Interviewer: How does an antibody grip a mostly helical surface where lysines, arginines and glutamates mingle with oily side chains? That is the problem posed by this arsenate reductase family protein from Treponema.

The target: MIQIFGTTKNFDTKKAQMWFKERRIPFQFVDLKEKTMSRGEFESVVDSLARTAGSRADAVALLADKKSKDYASFAYLDDADKEEKLFENQFLLRLPVCRNGKNATTCGLEMKIWESWR

The starting antibody Fv: VH: QVQLQQSGPRLVRPSQTLSLTCAISGDSVSSSSAIWSWIRQSPSRGLEWLGRTLYSSDWIDDYAVSVKSRITVNPDTSRNQFTLQLNSVTPEDTALYYCARREIPLPESEELKMYWGQGTLVTVSS VL: QSALTQPASVSGSPGQSITISCTGTSSDVGFLYSVSWYQQHPDKAPKVLLYEVDNRASGVSSRFSGSKSGNTASLTISGLQAEDQADYHCSSYTDSGLYVFGGGTKLTVL

Computed backbone of the complex, before any changes:
Amino acid sequence: MIQIFGTTKNFDTKKAQMWFKERRIPFQFVDLKEKTMSRGEFESVVDSLARTAGSRADAVALLADKKSKDYASFAYLDDADKEEKLFENQFLLRLPVCRNGKNATTCGLEMKIWESWR
Amino acid sequence: QVQLQQSGPRLVRPSQTLSLTCAISGDSVSSSSAIWSWIRQSPSRGLEWLGRTLYSSDWIDDYAVSVKSRITVNPDTSRNQFTLQLNSVTPEDTALYYCARREIPLPESEELKMYWGQGTLVTVSS
Amino acid sequence: QSALTQPASVSGSPGQSITISCTGTSSDVGFLYSVSWYQQHPDKAPKVLLYEVDNRASGVSSRFSGSKSGNTASLTISGLQAEDQADYHCSSYTDSGLYVFGGGTKLTVL
């Protein structure tokens, strides 16, 4: 089951939902305004991205929304503080975060990767 | 940059098949970011979405319930075009027919982009 | 799929504000924030005015604005001008993965 984490007003979250719907790919939408990722879910997301990014620190860097006004202050934190900051404020994530099980995770629009999930 | 050029007959007799072609320039019909649609417009029903095709590992089609039993939208990659086939037409199928391209905006774009063909007025009359 | 309901016609005098409604079901208008509005002058293809309920397309006057409350989206045209006389259509992306249009509204500028 594919999961899409985002917010209802986030433009890219809407694009992702449309993208999967148009291709008849079932998914669960999780509205971060209603329910944030659990610690276990968040750690699974980071672990999955770290496998492709090369490190946990690089995965956390991919997950952070560089367009956020808070990004500059986030970018100078130590790696452990960065990861904890993202967990504490999941609106700082680069949305949508999409999962296909524990081992396949994207952040932002990644339609080429999603095509491989069909 | 994307342009859609329509062609096809302007008069079709009842019970015949209406066939229209939409030639594409500036994009590929197999583009993974494009949805190729047919839309018609009549005074009594306004704009009416008829159906679409898109390429995502395979061609995926959907059609409006009102025409689903009679409609086919066919891509043609060799000619870079897509066609509408509407079978068993009646005078109620008289309308201005448009082909259209809808794009899911790229990450750098937030604007909905829809490109329309020039329109083809089709009259169904004996 | 389902039809979106618009008034058949509305009218206004120059300088006034008018509002055109677009009503559907929760699976149509209430699904995603995906309502778009189109302006269509005679003998021309529709042109997008607003997308995602309230975002203006490039080059569209700030006199055009949009909103949504429940299952009803609204297009508001302030400072009505003669060139605003046209047909106006709404559309939405539905829960079934289809794209649907409203019946259209003829705006007459008196």
């Amino acid at each position: 089951m594919i999961q899409i984490f985002g917010t209802t007003k986030n433009f890219d979250t809407k694009k992702a939902q449309m993208w999967f719907k148009e291709r008849r790919i079932p998914f669960q939408f999780v509205d971060l305004k209603e329910k944030t990722m659990s610690r276990g879910e968040f750690e699974s997301v980071v672990d999955s991205l770290a496998r492709t990014a090369g490190s946990r620190a690089d995965a956390v860097a991919l997950l952070a929304d560089k367009k956020s006004k808070d990004y500059a202050s986030f970018a100078y934190l130590d790696d452990a503080d960065k990861e904890e900051k993202l967990f504490e404020n999941q609106f700082l994530l680069r949305l949508p975060v999409c999962r296909n099980g524990k081992n396949a995770t994207t952040c932002g629009l990644e339609m080429k990767i999603w095509e491989s999930w069909r | 940059q994307v342009q859609l050029q329509q062609s096809g007959p302007r008069l079709v007799r009842p019970s015949q098949t209406l066939s229209l072609t939409c030639a594409i320039s500036g994009d590929s019909v197999s583009s993974s970011s494009a949805i190729w649609s047919w839309i018609r417009q009549s005074p009594s029903r306004g704009l009416e979405w008829l159906g679409r095709t898109l390429y995502s590992s395979d061609w995926i089609d959907d059609y409006a319930v009102s025409v689903k039993s009679r409609i086919t939208v066919n891509p043609d990659t060799s000619r870079n075009q897509f066609t509408l086939q509407l079978n068993s037409v009646t005078p109620e199928d008289t309308a201005l027919y448009y082909c259209a391209r809808r794009e899911i905006p790229l990450p750098e774009s937030e604007e909905l982009k829809m490109y329309w063909g020039q329109g083809t007025l089709v009259t169904v009359s004996s | 799929q389902s039809a979106l309901t618009q008034p058949a016609s509305v009218s206004g005098s120059p300088g006034q504000s008018i509002t055109i409604s677009c009503t559907g079901t929760s699976s149509d208008v209430g699904f995603l924030y995906s309502v778009s509005w189109y302006q269509q002058h005679p003998d021309k293809a529709p042109k997008v005015l607003l997308y995602e309920v309230d975002n203006r397309a490039s080059g569209v006057s700030s006199r055009f604005s949009g909103s949504k409350s429940g299952n009803t989206a609204s297009l508001t045209i302030s400072g009505l001008q003669a060139e605003d006389q046209a047909d106006y259509h709404c559309s939405s992306y539905t829960d079934s993965g289809l794209y649907v249009f409203g019946g259209g509204t003829k705006l007459t500028v008196l």

Designer: All structures and outcomes here come from computation, not measurement. HC and LC mark the antibody's heavy and light chains, each numbered sequentially; unmarked residues are the target's.

Interviewer: The first trial puts valine in place of HC Ile60 and tryptophan in place of LC Tyr51. What happens?

Designer: The isoleucine rests against Arg23 and Arg24; the tyrosine has no regular partner. The pair ranks lower than the start, which remains the baseline. No reliable pose emerges to explain why.

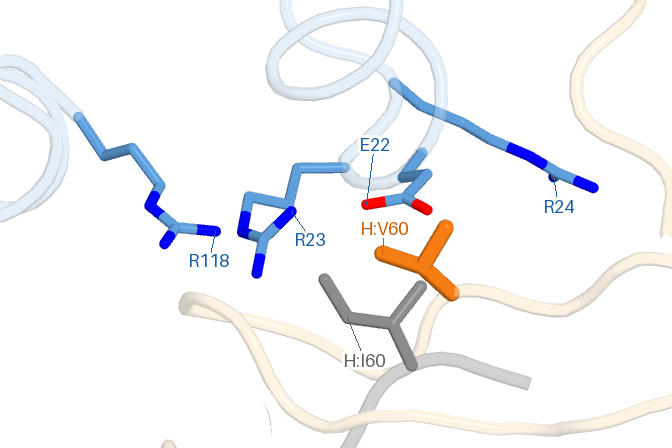
Valine (orange) in place of HC Ile60 (gray), with the target's Arg23 and Arg24 in blue. Dashes in these pictures mark polar contacts in a single prediction; the discussion ignores those that don't recur across predictions.

Interviewer: And tyrosine in place of HC Glu111?

Designer: The glutamate makes no lasting contact, and the mutation ranks about level. Tyrosine reaches Lys15 and Met18 without evident benefit, so the baseline stays.

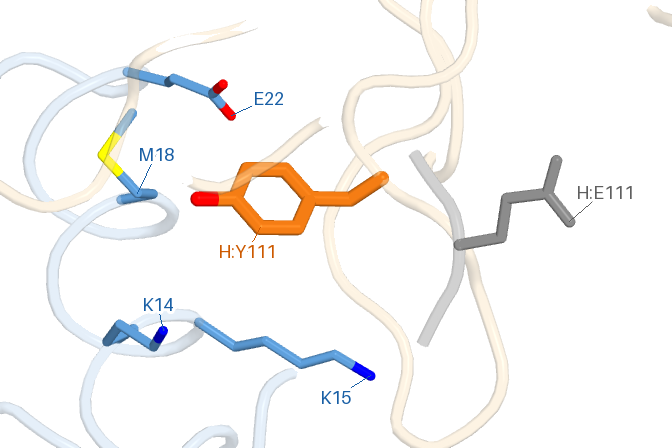
Tyrosine in place of HC Glu111 near Lys15 and Met18, with the old binder overlaid on the new pose.

Interviewer: What about phenylalanine in place of LC Tyr93?

Designer: The tyrosine lies against Met18 and Glu22. Phenylalanine ranks higher and is kept. It retains both contacts and adds Lys21, perhaps because a ring without the hydroxyl settles better among their hydrocarbon portions.

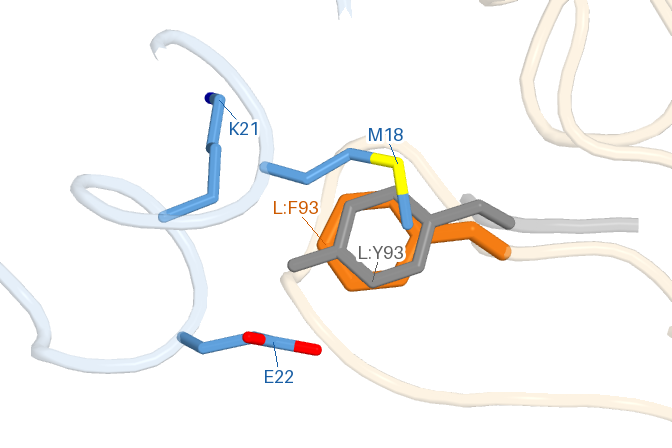
Phenylalanine in place of LC Tyr93, with Met18, Lys21 and Glu22.

Interviewer: Tyrosine in place of HC Glu110, with aspartate in place of LC Tyr33?

Designer: The old residues touch Phe11 and Lys14, respectively. This comes out far ahead in the prediction and becomes the baseline. The new tyrosine keeps Phe11 and hydrogen-bonds to Asp12. The aspartate forms a salt bridge with Lys9, as LC Glu52 now does with Lys15. Charge pairing probably helps, though neither mutation is tested alone.

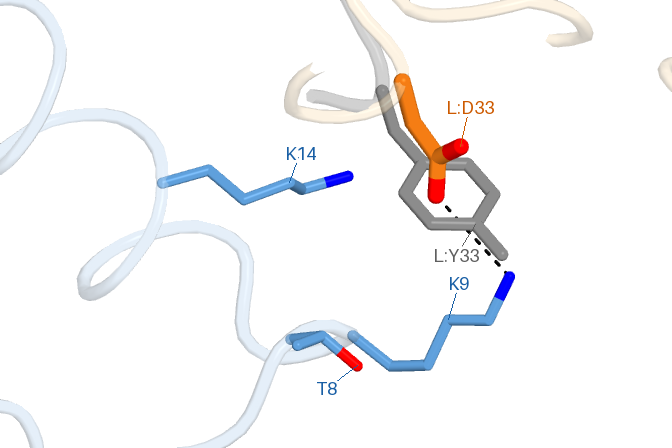
Aspartate in place of LC Tyr33, with Lys9 and Lys14.

Interviewer: Threonine in place of HC Asp61, and tryptophan in place of LC Phe93?

Designer: The aspartate's backbone hydrogen-bonds to Arg24, while the phenylalanine spans Met18, Lys21 and Glu22. The variant ranks lower. Threonine loses Arg24 and tryptophan keeps only Met18, possibly being too bulky; either loss could matter.

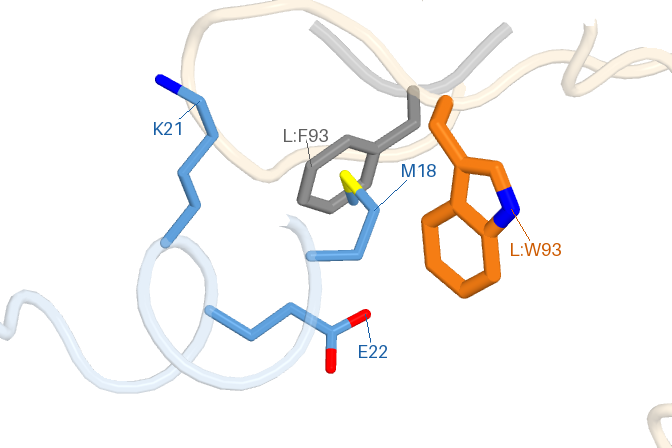
Tryptophan in place of LC Phe93, with Met18, Lys21 and Glu22.

Interviewer: Next come proline, threonine and glutamate in place of HC Ile104, Pro107 and Tyr110, plus aspartate in place of LC Ser34.

Designer: The isoleucine grazes Trp19, Arg23 and Met111, the tyrosine holds Phe11 and Asp12, and the others lack steady partners. The set ranks higher and is carried forward. LC Asp34 meets Met18, HC Pro104 brushes Glu22, HC Thr107 brushes Phe11, and HC Glu110 sits free. Hydrogen bonds from HC Ser57 to Glu115 and from the HC Pro105 backbone to Lys15 may offset losses, including HC Arg102's salt bridge to Glu22.

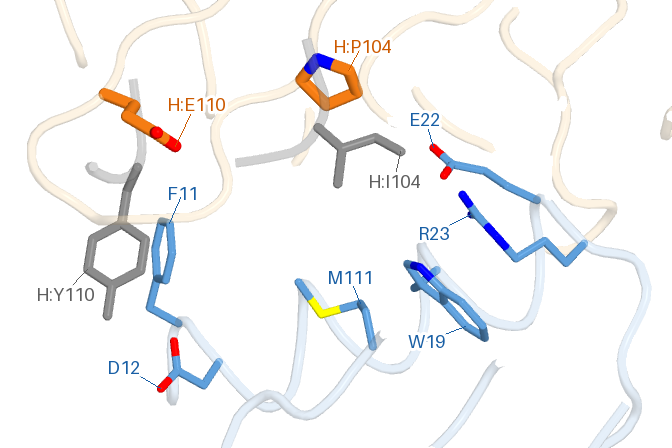
Glutamate and proline in place of HC Tyr110 and Ile104, with the target's Phe11, Asp12 and Glu22.

Interviewer: How about isoleucine in place of HC Pro105 and glutamine in place of LC Leu32?

Designer: The proline makes that Lys15 bond, and the leucine covers Lys14, Gln17 and Met18. The prediction puts this far behind. Isoleucine touches Lys15, Met18, Trp19 and Met111, but the backbone bond disappears and glutamine misses Gln17. Loop rigidity or nonpolar cover may outweigh added contacts.

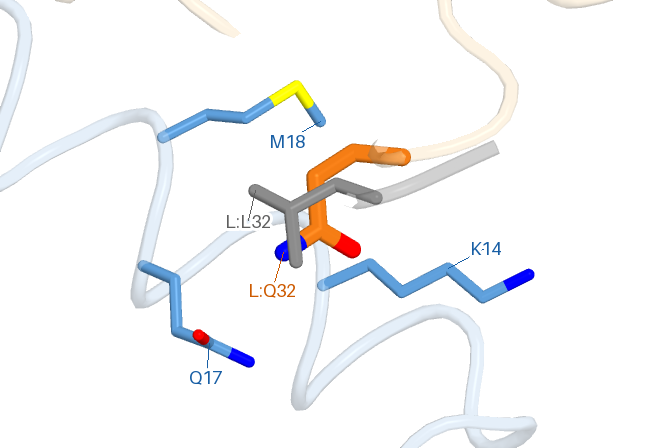
Glutamine in place of LC Leu32, with Lys14, Gln17 and Met18.

Interviewer: Aspartate in place of HC Thr107?

Designer: Threonine only skims Phe11, and the ranking hardly moves. Aspartate skims it too, suggesting a peripheral position. The threonine stays.

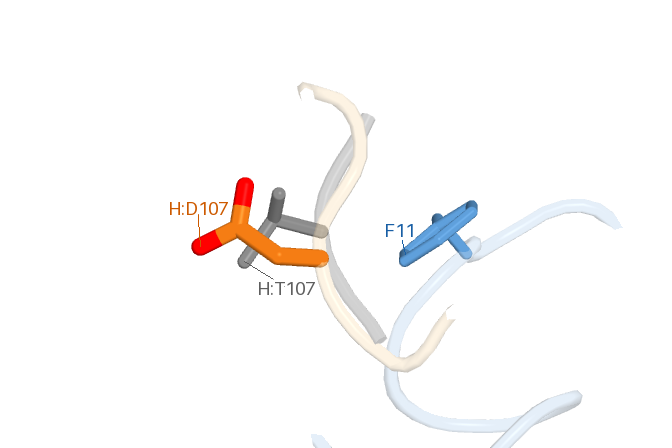
Aspartate in place of HC Thr107, with Phe11.

Interviewer: Now asparagine, arginine and serine in place of HC Ser33, Asp58 and Thr107, with asparagine in place of LC Asp95?

Designer: HC Ser33 is unengaged, the next two graze Arg118 and Phe11, and LC Asp95 bonds to Lys21 through its backbone. It is roughly a tie, leaving the baseline unchanged. The backbone bond survives, and new contacts with Glu22 and Arg23 elsewhere may balance putting arginine beside the like-charged Arg118.

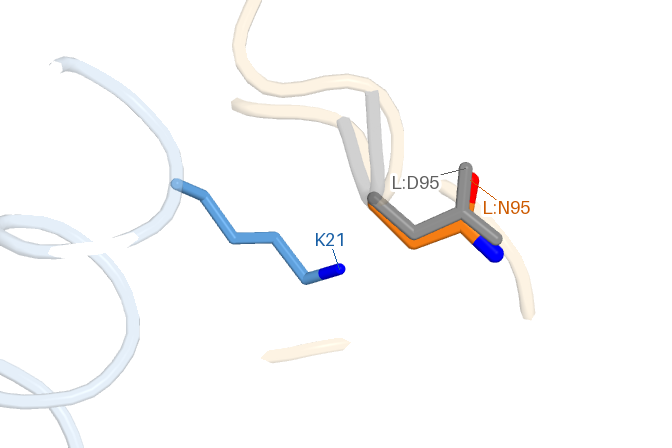
Asparagine in place of LC Asp95, with Lys21.

Interviewer: And asparagine, proline and arginine in place of HC Ser31, Ser32 and Asp58, with glutamine in place of LC Tyr99?

Designer: The HC residues at most brush Arg23 and Arg118, whereas the tyrosine hydrogen-bonds to Glu22. This trial ranks lower. HC Pro32 gains a backbone bond to Arg23, but glutamine loses Glu22 and LC Phe93 slips off Lys21 and Glu22, plausibly the greater cost.

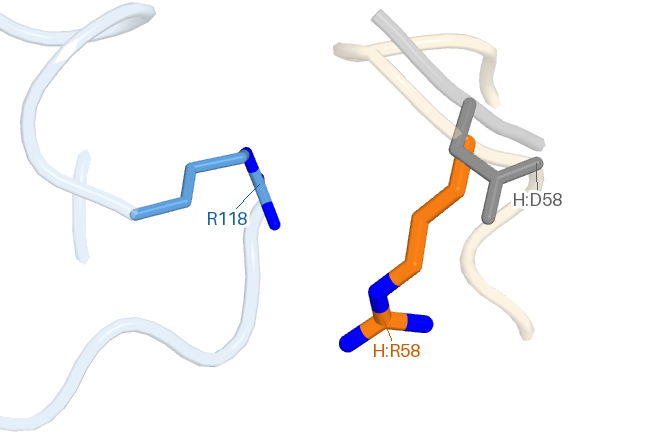
Arginine in place of HC Asp58, with Arg118.

Interviewer: Valine in place of HC Ser56, and tyrosine in place of HC Thr107?

Designer: The serine hydrogen-bonds to Arg23, Glu115 and, by its backbone, Arg118; the threonine skims Phe11. The pair comes out behind. Tyrosine reaches Leu109, while valine merely leans on Arg23 and Glu115, and HC Ser57 loses its bond. Those charged groups probably need polar partners.

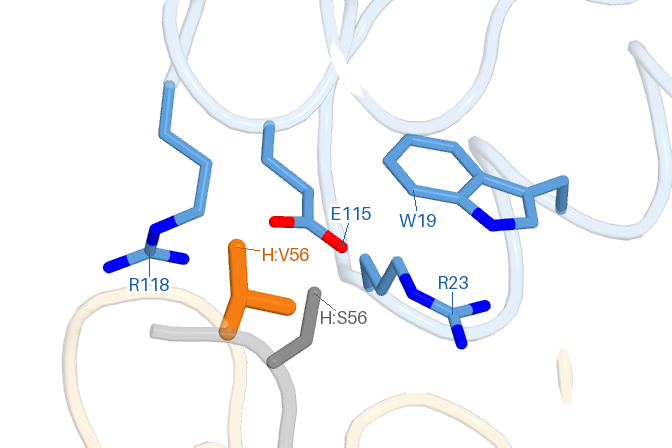
Valine in place of HC Ser56, with Arg23, Glu115 and Arg118.

Interviewer: What of glutamine in place of LC Asn55 and asparagine in place of LC Asp95?

Designer: Only the aspartate engages the target, at Lys21. The result is about even, and neither is kept. Asparagine preserves the bond, presumably because the backbone makes it.

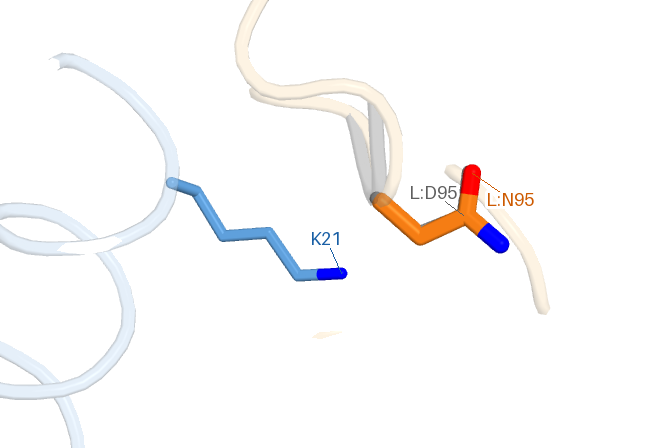
Asparagine in place of LC Asp95, shown beside Lys21.

Interviewer: Aspartate in place of LC Leu32, with methionine in place of LC Asp34?

Designer: Both originals touch Met18, and the leucine also covers Lys14 and Gln17. This ranks far lower. Methionine keeps Met18, but aspartate trades the leucine's contacts for a salt bridge to Lys21, which loses its bond to LC Asp95. A charge pair seems a poor substitute for that cover.

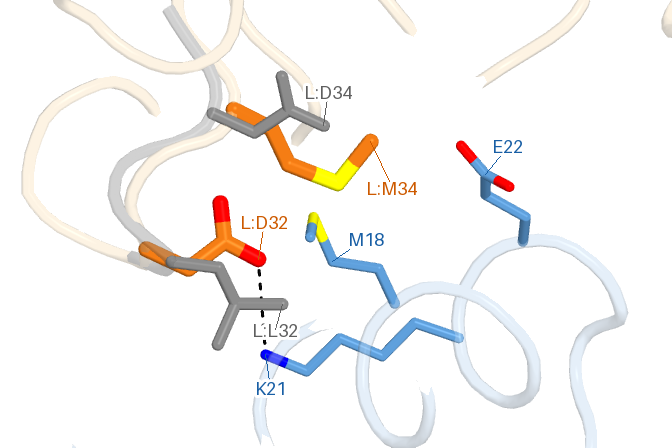
Aspartate and methionine in place of LC Leu32 and Asp34 near the target's Met18 and Lys21, with the old binder overlaid on the new pose.

Interviewer: Arginine in place of HC Asp58, alongside tyrosine in place of LC Asp34?

Designer: The first aspartate grazes Arg118 and the second touches Met18. The ranking is essentially unchanged, so the baseline holds. Arginine again sits near Arg118. Tyrosine keeps Met18 and bonds to the backbones of Lys14 and Lys15, but LC Glu52 loses its salt bridge and LC Tyr99 its hydrogen bond, perhaps cancelling the gain.

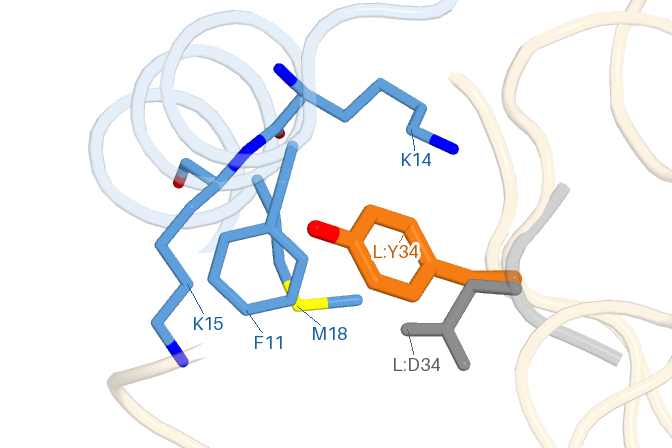
Tyrosine in place of LC Asp34, with Lys14, Lys15 and Met18.

Interviewer: Consider isoleucine and tyrosine in place of HC Ser56 and Leu106, with glutamine and glycine in place of LC Leu32 and Asp95.

Designer: In order, the originals engage Arg23, Glu115 and Arg118; Met111; the Met18 patch; and Lys21. The variant falls far behind. Without a dependable pose, contacts cannot explain it, although mutations at HC Ser56 and LC Leu32 also accompany earlier setbacks.

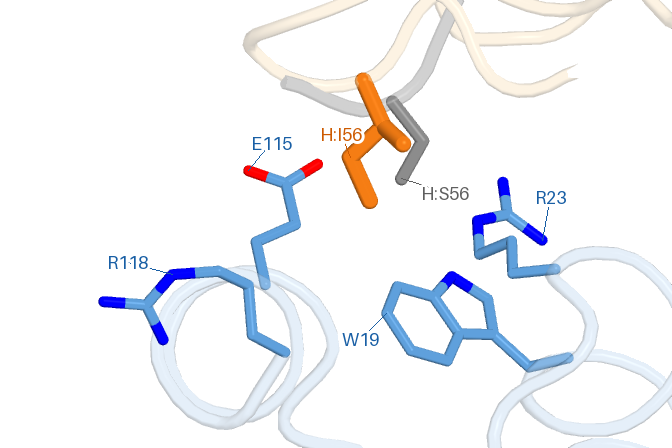
Isoleucine in place of HC Ser56, with Arg23, Glu115 and Arg118.

Interviewer: And valine, lysine and serine in place of HC Ile35, Asp58 and Glu110, with arginine in place of LC Tyr99?

Designer: Among these, only the tyrosine makes a firm contact, to Glu22. The set ranks far lower. Arginine finds no partner, lysine sits near Arg118, and hydrogen bonds to Arg23 and Lys15 vanish. Lost bonds and repulsion may both contribute.

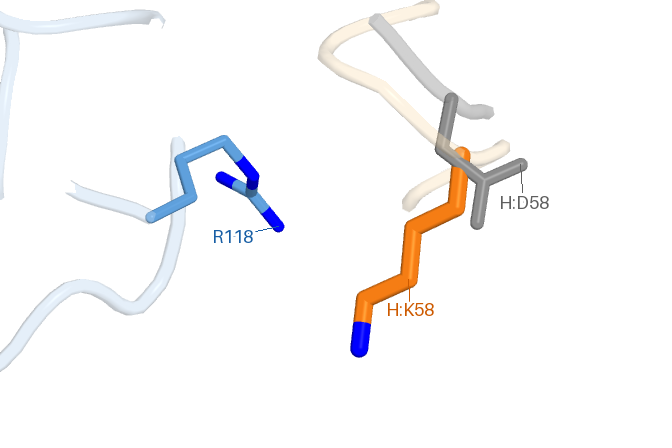
Lysine in place of HC Asp58, with Arg118.

Interviewer: Which design is best overall?

Designer: The one from the sixth trial, carrying HC Pro104 and Thr107 with LC Asp33, Asp34 and Phe93. It comes out far ahead of the start in the prediction, with a confidently modelled interface.

Its sequence: VH: QVQLQQSGPRLVRPSQTLSLTCAISGDSVSSSSAIWSWIRQSPSRGLEWLGRTLYSSDWIDDYAVSVKSRITVNPDTSRNQFTLQLNSVTPEDTALYYCARREPPLTESEELKMYWGQGTLVTVSS VL: QSALTQPASVSGSPGQSITISCTGTSSDVGFLDDVSWYQQHPDKAPKVLLYEVDNRASGVSSRFSGSKSGNTASLTISGLQAEDQADYHCSSFTDSGLYVFGGGTKLTVL

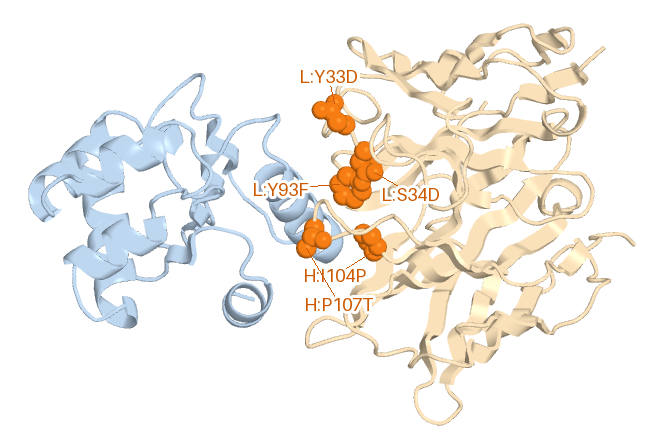
The final complex, with the target pale blue, the binder pale orange and side chains that differ from the start as orange spheres.

Interviewer: So what does this target want from a binder?

Designer: The predictions favor nonpolar cover around Met18, from leucine at LC 32 and phenylalanine at LC 93, the only gain traced to a single mutation. Around that patch they favor acids facing basic residues: LC Asp33 with Lys14 in the final model, LC Glu52 with Lys15, and HC Asp62 with Arg24. They also favor hydroxyls, from HC Ser56 and Ser57 toward Glu115 and from LC Tyr99 toward Glu22.

HC 107 tolerates small polar residues, and LC 95 accepts asparagine. Judging from combined mutations, the things to avoid are polar residues at LC 32, branched nonpolar ones at HC 56, tryptophan at LC 93, and replacing LC Tyr99 or HC Pro105.